Q: The target is an EthD domain-containing protein from Novosphingobium, with this sequence: MLIVLGFYRRRPDLSIEQFRTHWRDVHGPLIKRITDAHGLLLRYVQHHLTPDETYPFQEGVTAGAAGGFDGFSEGWFENEQTRDAYFALPAMKTETLEDERQFIDVSATRWVTLDSQHTIISGPSELLINYAQERQSAPVI
The starting binder is an 83-residue minibinder: MSEIQRRNLEKARKTAEGKDELAEEIVKKIKEIIEAGAEDAAAELKAAMKEYKAKSGGPDNAKEILGYASVILRELRKEEARR

Co-folded model of the target and the binder:
């Protein structure tokens, strides 16, 4: 199992809402369609960051993401060969790249493959995680 | 042949179709290795993939084929580990 993270900053001319809407509703379905046709990508999750995070998590810790990232993607592959194959797909090199230019400042994009992953606390089931995410739009009190 | 092996072989075949002789040869060899069902099938496939990567130079279509082949290799290793 090999996990790739992609960190994205929105284009300067877009609002955070324009970025989030395009990523979820245009780019997401594009990735789904390409993956349904070709396989190779096993899991794809979009992580939408809280805009302008100011929560004081700990004394002396700066809130918000360094580099001004607005989100990151999480992609799962069987191995390095399936990762390389996926990014070599013509659709990934053309359609996906063209769509990214519509909402991403590509000069700020960072990609990293995870070296290892260690689950320390198992957390709730995926069903409970999805329920909590659906309630994310509820007013913060 | 498992369902996972069959699906990945078909995707590799479609990628190779009409591209070049090396691509068509490796897909044919993958199929032959799976169908033969030898006890060393995983080792044979790994060696064939290494040779194909070296001979092709790793263009995009070769990367695609090697990706599908790597899933087939993992399935062969799982089968061998169960014996």
């Amino acid at each position: 199992m090999l996990i790739v993270l992609g960190f994205y900053r929105r284009r300067p001319d877009l609002s955070i809402e324009q970025f989030r809407t395009h990523w979820r509703d245009v780019h997401g379905p594009l990735i789904k369609r390409i993956t349904d046709a070709h396989g190779l990508l096993l899991r794809y999750v979009q992580h939408h960051l809280t805009p302008d995070e100011t929560y004081p998590f700990q004394e002396g810790v700066t809130a918000g993401a360094a580099g001004g990232f607005d989100g990151f993607s999480e992609g799962w592959f069987e191995n390095e060969q399936t990762r390389d194959a996926y990014f070599a797909l013509p659709a990934m090199k053309t359609e996906t790249l063209e769509d990214e230019r519509q909402f991403i400042d590509v000069s700020a994009t960072r990609w990293v493959t995870l070296d290892s992953q260690h689950t320390i606390i198992s957390g709730p089931s995926e069903l409970l995680i999805n329920y909590a995410q659906e309630r994310q739009s509820a007013p913060v009190i | 042949m498992s369902e996972i092996q069959r699906r990945n072989l078909e995707k590799a075949r479609k990628t190779a179709e009409g591209k070049d002789e090396l691509a068509e040869e490796i897909v044919k060899k993958i199929k032959e290795i799976i169908e033969a069902g030898a006890e060393d099938a995983a080792a044979e496939l790994k060696a064939a993939m290494k040779e194909y990567k070296a001979k092709s130079g790793g263009p995009d279509n070769a990367k695609e084929i090697l990706g599908y082949a790597s899933v087939i290799l993992r399935e062969l290793r799982k089968e061998e580990a169960r014996r």
What chemical problem does this site pose?

A: It is a mixed surface. Small and greasy target residues (Leu40, Ala85, Ala88, Leu89, Pro90) sit among charged ones (Asp36, Glu78, Asp84, Lys93), with His38 at one edge. A binder has to cover the greasy part without stranding charges. In the starting model, helix 4 does most of this. Binder Asp60 forms a salt bridge with target Lys93, and binder Arg74 forms one with target Glu78. Binder Tyr68 hydrogen-bonds to the backbone of target His38 and rests on Leu40, while binder Lys63 and Glu64 lie against Ala88 and Leu89. From helix 1, binder Lys11 reaches His38. Both the structures and the verdicts on binding are computer predictions, and no laboratory measurement supports them.

Q: Start with E64Q/V71A, both on helix 4. Glu64 touches target Leu89, and Val71 has only a faint contact with Thr82. What happens?

A: The candidate is expected to be a much weaker binder, so the starting design stays the best design so far. The model no longer settles on a reliable placement, leaving no new contacts to read. Gln64 gives up a charge and Ala71 gives up bulk, but the two changes come together and neither can be singled out.

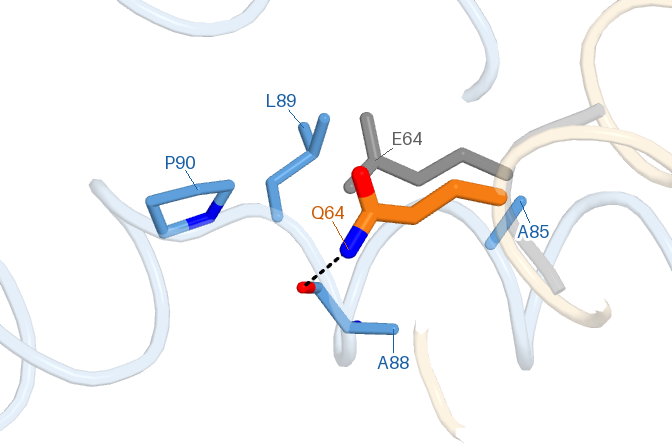
Close-up of E64Q, with the old side chain in gray, the new one in orange and target residues Ala85, Ala88, Leu89 and Pro90 in blue. The close-ups each come from a single predicted structure, whose polar contacts are dashed; only those that persist from model to model count as bonds in the text.

Q: Next, K11W/G67S on the same design. Lys11 lies against target His38. Gly67, on helix 4, lightly grazes Leu40, Gln81, Thr82 and Ala85.

A: Predicted affinity falls sharply, and the candidate is dropped. Again the binder has no dependable placement. Both changes add size where the binder already meets the target, so crowding is a possible reason, though the pair cannot be separated.

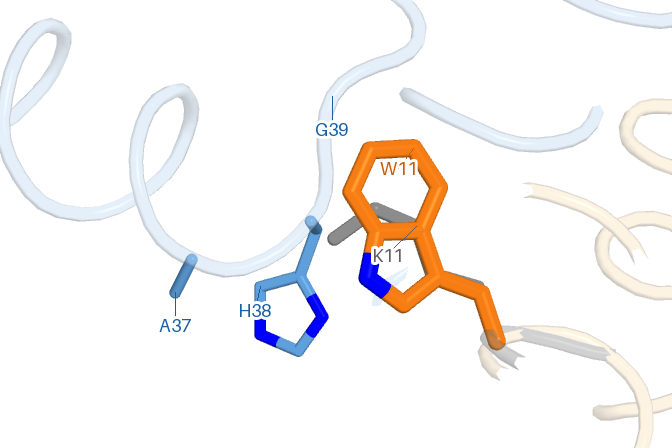
Close-up of K11W, with the variant laid onto the earlier design's pose and target residues Ala37, His38 and Gly39 drawn.

Q: What about K11L alone? It swaps a long, charged side chain for a shorter, greasy one beside His38.

A: It is predicted to weaken binding greatly, and Lys11 stays. The model gives no trustworthy pose, so the contacts do not say why. Only one residue differs here, so in this background the loss does belong to Leu11.

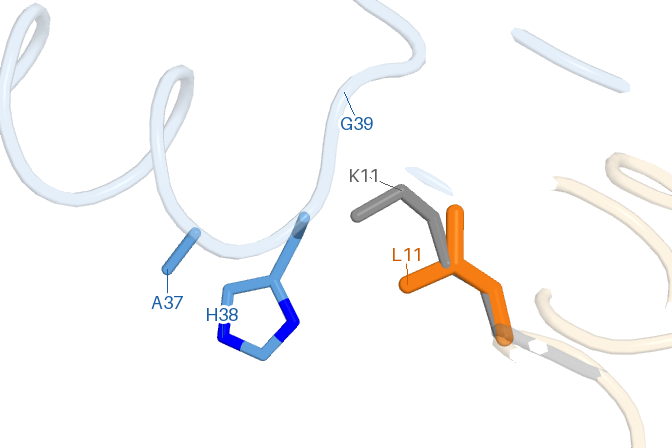
Close-up of K11L on the starting design, with the variant laid onto the earlier design's pose and target residues Ala37, His38 and Gly39 drawn.

Q: A23S is a small change on helix 2, where Ala23 has no steady contact with the target.

A: It is predicted to destabilize the complex badly, so Ala23 is kept. Nothing at the interface explains this. Serine is more polar than alanine, which could disturb the binder's own packing, but that is only a guess.

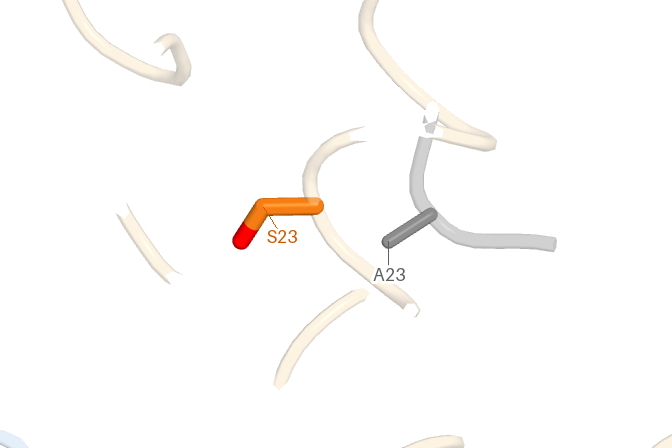
Close-up of A23S, with the variant laid onto the earlier design's pose and no target residue near enough to be drawn.

Q: K46E reverses a charge on helix 3. Lys46 has no steady target contact either.

A: Computed binding goes up, and this candidate becomes the best design so far. Glu46 makes no steady contact itself, but binder Glu64 now touches target Ala88 as well as Leu89. How a charge reversal away from the interface brings this about is not clear from the contacts.

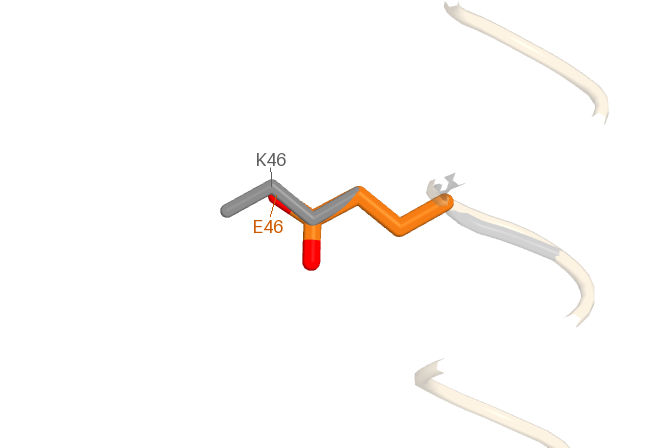
Close-up of K46E, with the old binder laid onto the new pose and no target residue near enough to be drawn.

Q: With Glu46 in place, try K63E/S70A on helix 4. Lys63 lies against target Ala88. Ser70 hydrogen-bonds to Asn79 and touches Gln81.

A: The candidate is expected to be a far weaker binder, and it is not carried forward. No reliable pose remains. Ala70 cannot make the side-chain hydrogen bond that Ser70 made, and Glu63 puts a negative charge in a region that includes target Asp84. Either could hurt, and this pair does not show which does.

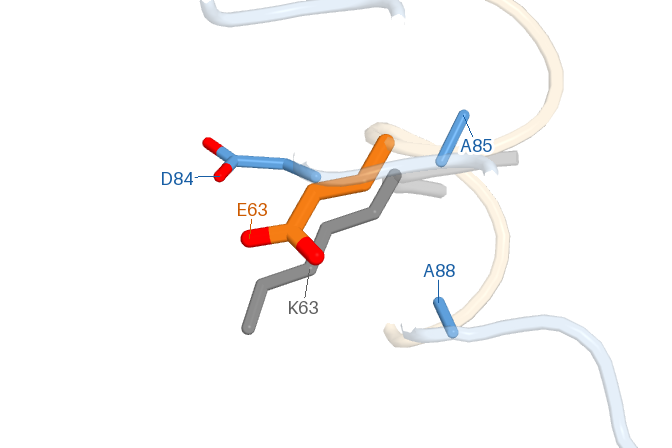
Close-up of K63E, with target residues Asp84, Ala85 and Ala88 drawn.

Q: Now R7Q/G67K. Arg7, on helix 1, has no steady target contact, while Gly67 sits close to the target.

A: Computed binding drops steeply, and both original residues stay. The binder's placement is again uncertain. A long lysine in place of a glycine may simply need more room than there is, but R7Q came along with it, so the blame stays shared.

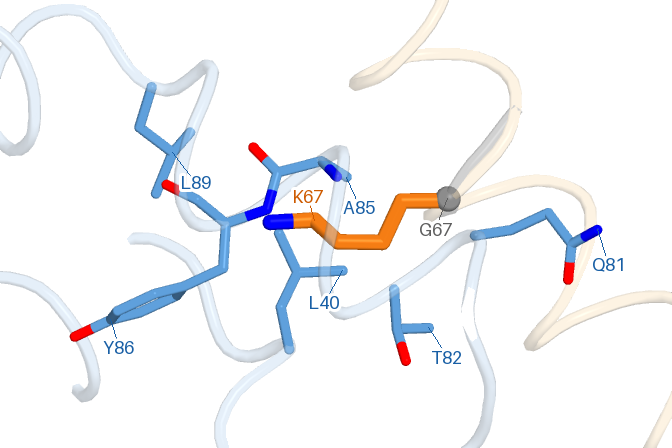
Close-up of G67K, with the variant laid onto the earlier design's pose and target residues Leu40, Gln81, Thr82, Ala85, Tyr86 and Leu89 drawn.

Q: D60W puts a large aromatic ring where Asp60 pairs with target Lys93 and touches Ala88.

A: Predicted affinity falls a long way, and Asp60 remains. Tryptophan has no negative charge to offer Lys93, which probably matters, though its bulk could also be at fault. The model finds no placement it can trust.

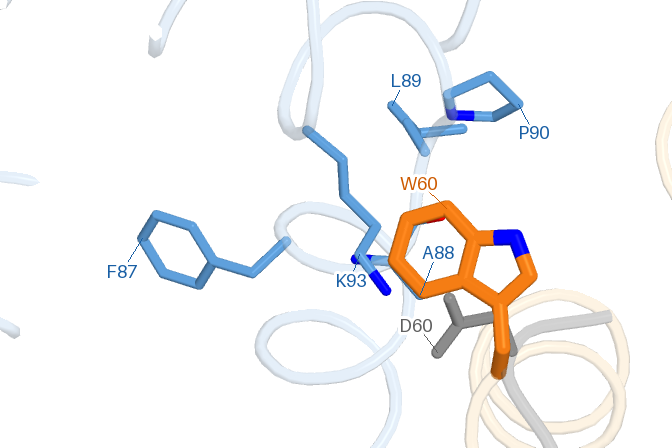
Close-up of D60W, with the variant laid onto the earlier design's pose and target residues Phe87, Ala88, Leu89, Pro90 and Lys93 drawn.

Q: E64I/R82A replaces a charged residue beside target Ala88 and Leu89 with a greasy one. It also trims Arg82, near the end of helix 4, which has no steady target contact.

A: This candidate is predicted to strengthen binding and becomes the best design so far. Ile64 keeps Ala88 and Leu89 and adds target Ala85, while binder Tyr68 gains contact with His38. A greasy side chain suits these greasy neighbors, a likely reason for the gain. Ala82 still touches nothing steadily, but its share is not tested separately.

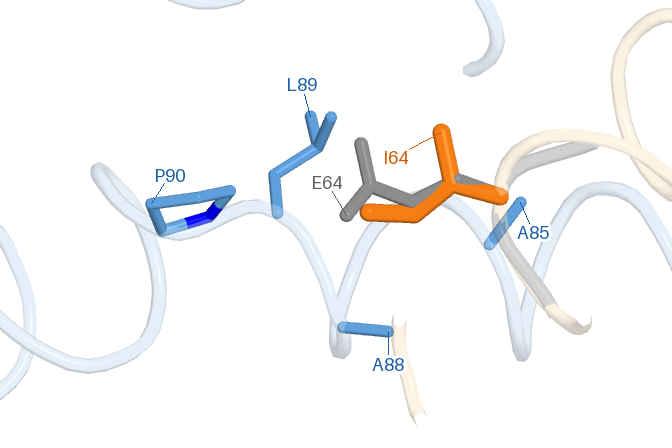
Close-up of E64I, with target residues Ala85, Ala88, Leu89 and Pro90 drawn.

Q: G67V changes only Gly67, giving it a branched, greasy side chain.

A: It is expected to be a much weaker binder, so the glycine stays. No dependable pose results. With a single change, the loss belongs to position 67, and the likeliest reason is lack of room close to the target.

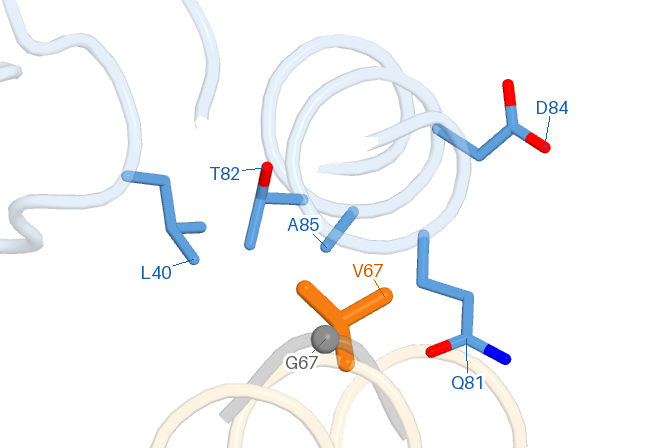
Close-up of G67V, with the variant laid onto the earlier design's pose and target residues Leu40, Gln81, Thr82, Asp84 and Ala85 drawn.

Q: Take K11L on the current design, which now carries Glu46, Ile64 and Ala82.

A: Here it is predicted to stabilize the complex, and the result is the best design so far. Leu11 touches target His38, as Lys11 did, and binder Arg7 gains a hydrogen bond to the backbone of Asp36. The same change did great harm in the starting design, so its value depends on the background. Which earlier change makes the difference is untested.

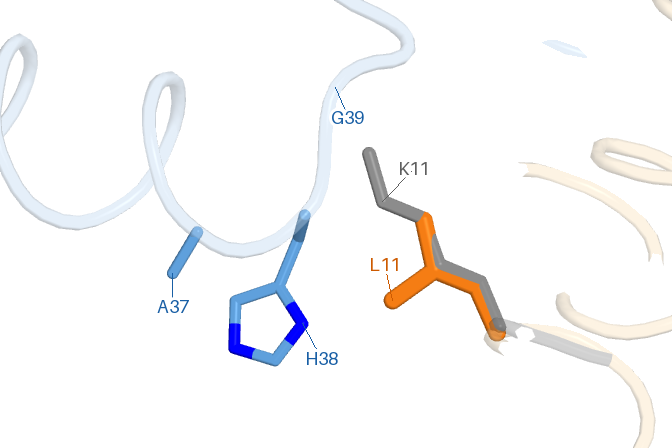
Close-up of K11L on the design carrying K46E, E64I and R82A, with target residues Ala37, His38 and Gly39 drawn.

Q: G67A adds just one methyl group.

A: Even so, computed binding goes down heavily, and Gly67 is kept. Ala67 presses on target Gln81 and Thr82, while binder Lys63 loses its contact with Ala88. The added methyl probably pushes helix 4 slightly out of place: more contact at one spot, less at another.

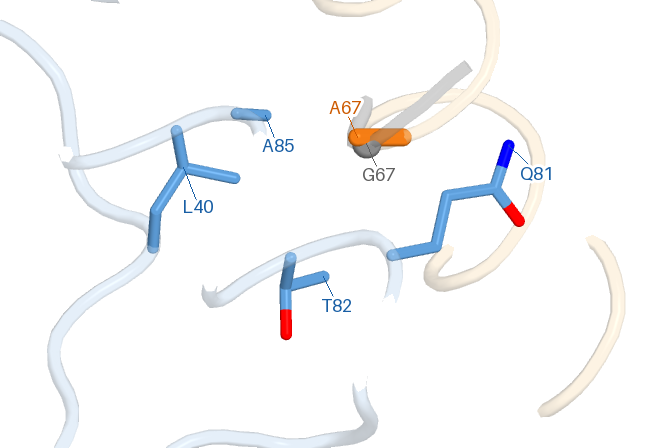
Close-up of G67A, with target residues Leu40, Gln81, Thr82 and Ala85 drawn.

Q: L11F/K63R swaps one greasy residue for a bigger, aromatic one, and one positive residue for another.

A: The pair is predicted to weaken binding severely, so Leu11 and Lys63 stay. Phe11 touches target Ala37 and Gly39 as well as His38. Arg63 moves from Ala88 to Asp84, an oppositely charged partner. On paper both look helpful, so the contacts do not account for the loss, nor does the pair show which change causes it.

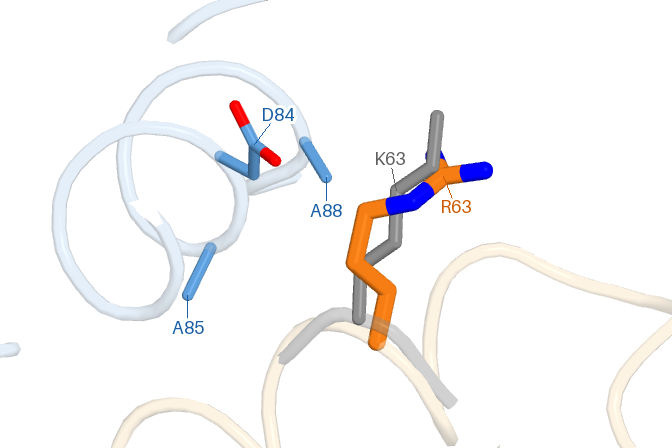
Close-up of K63R, with target residues Asp84, Ala85 and Ala88 drawn.

Q: D60N keeps nearly the same shape as Asp60 but removes its charge.

A: It is expected to be a far weaker binder, and Asp60 stays. Asn60 still touches target Ala88 and hydrogen-bonds to Lys93, but the salt bridge is gone. Since size hardly changes, the missing negative charge is the likely reason.

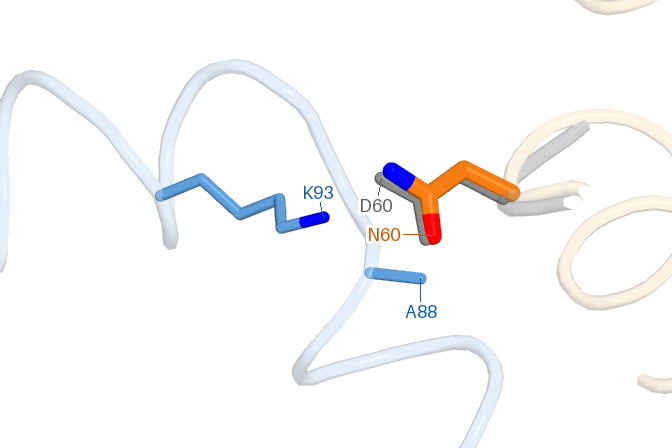
Close-up of D60N, with target residues Ala88 and Lys93 drawn.

Q: Y68F removes only the hydroxyl from Tyr68, the residue bonded to the backbone of His38.

A: Predicted affinity falls severely, and the tyrosine is kept. Phe68 rests on target Leu40, Ala85 and Leu89, but cannot make that hydrogen bond. The whole pose shifts: binder Asp60 loses both Ala88 and Lys93, and Arg7 loses Asp36. New contacts, such as binder Asn8 with the backbone of His38, do not make up for this. The hydroxyl seems to help hold the binder in position.

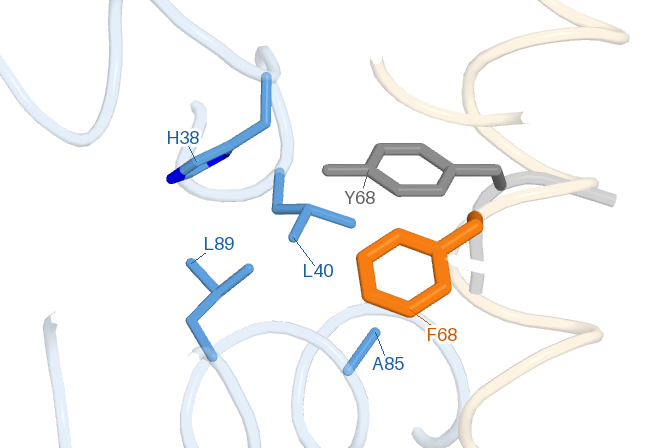
Close-up of Y68F, with target residues His38, Leu40, Ala85 and Leu89 drawn.

Q: And K63F, a greasy ring in place of Lys63?

A: It is predicted to destabilize the complex strongly, so Lys63 stays. Phe63 leaves target Ala88 and lies against Asp84. A ring offers that acid no opposite charge, which may be part of the cost.

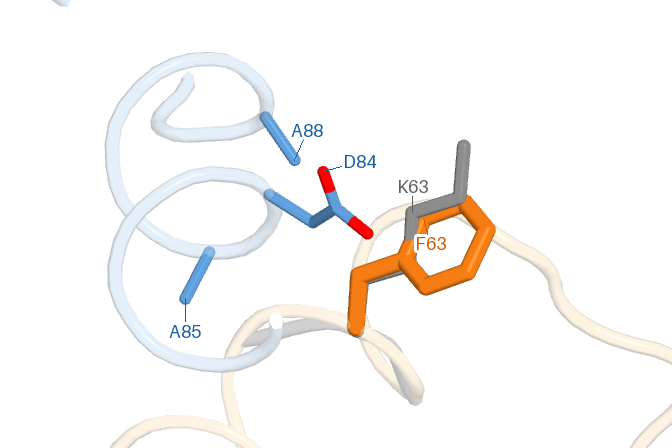
Close-up of K63F, with target residues Asp84, Ala85 and Ala88 drawn.

Q: Which candidate comes out best overall?

A: The one carrying K11L, K46E, E64I and R82A, which is expected to be a far stronger binder than the starting design. Its sequence is: MSEIQRRNLELARKTAEGKDELAEEIVKKIKEIIEAGAEDAAAELEAAMKEYKAKSGGPDNAKIILGYASVILRELRKEEAAR

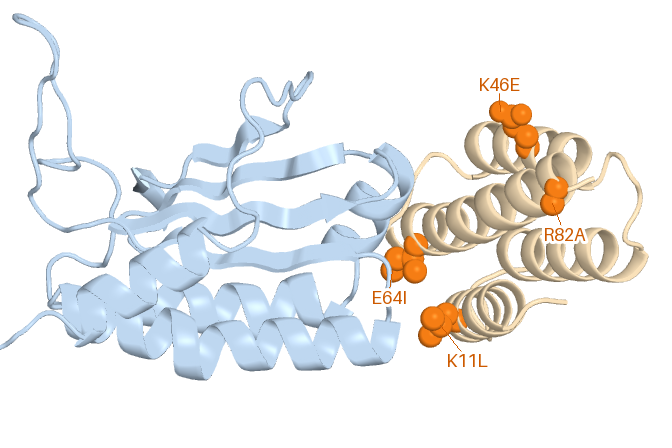
The whole final complex, with the target in pale blue, the binder in pale orange and the side chains that differ from the start shown as orange spheres.

Q: So what does this target want from a binder?

A: The predictions favor a helix 4 that fits closely and keeps its polar anchors. Position 60 needs a negative charge for target Lys93, since neither Asn nor Trp replaces Asp. Position 68 needs tyrosine, whose ring rests on Leu40 while its hydroxyl reaches the backbone of His38. Position 64 appears to want a greasy side chain against Ala85, Ala88 and Leu89, though Ile64 arrived together with R82A. Position 67 is best left as glycine: Ala and Val each fail alone, and Ser and Lys fail in pairs. Position 63 does best with lysine. Phe fails alone, while Glu and Arg fail alongside other changes. Arg74 keeps its salt bridge with Glu78 throughout the final design's lineage, but no change tests it.

On helix 1, Leu11 against His38 helps only in the later background, so a change that fails once can merit another try after its surroundings change. Avoid adding bulk at 67 or removing the charge at 60, and do not judge by contact alone, since several candidates gain contacts and are still predicted to bind worse. Positions away from the interface matter too: K46E helps and A23S hurts, for reasons the contacts do not reveal.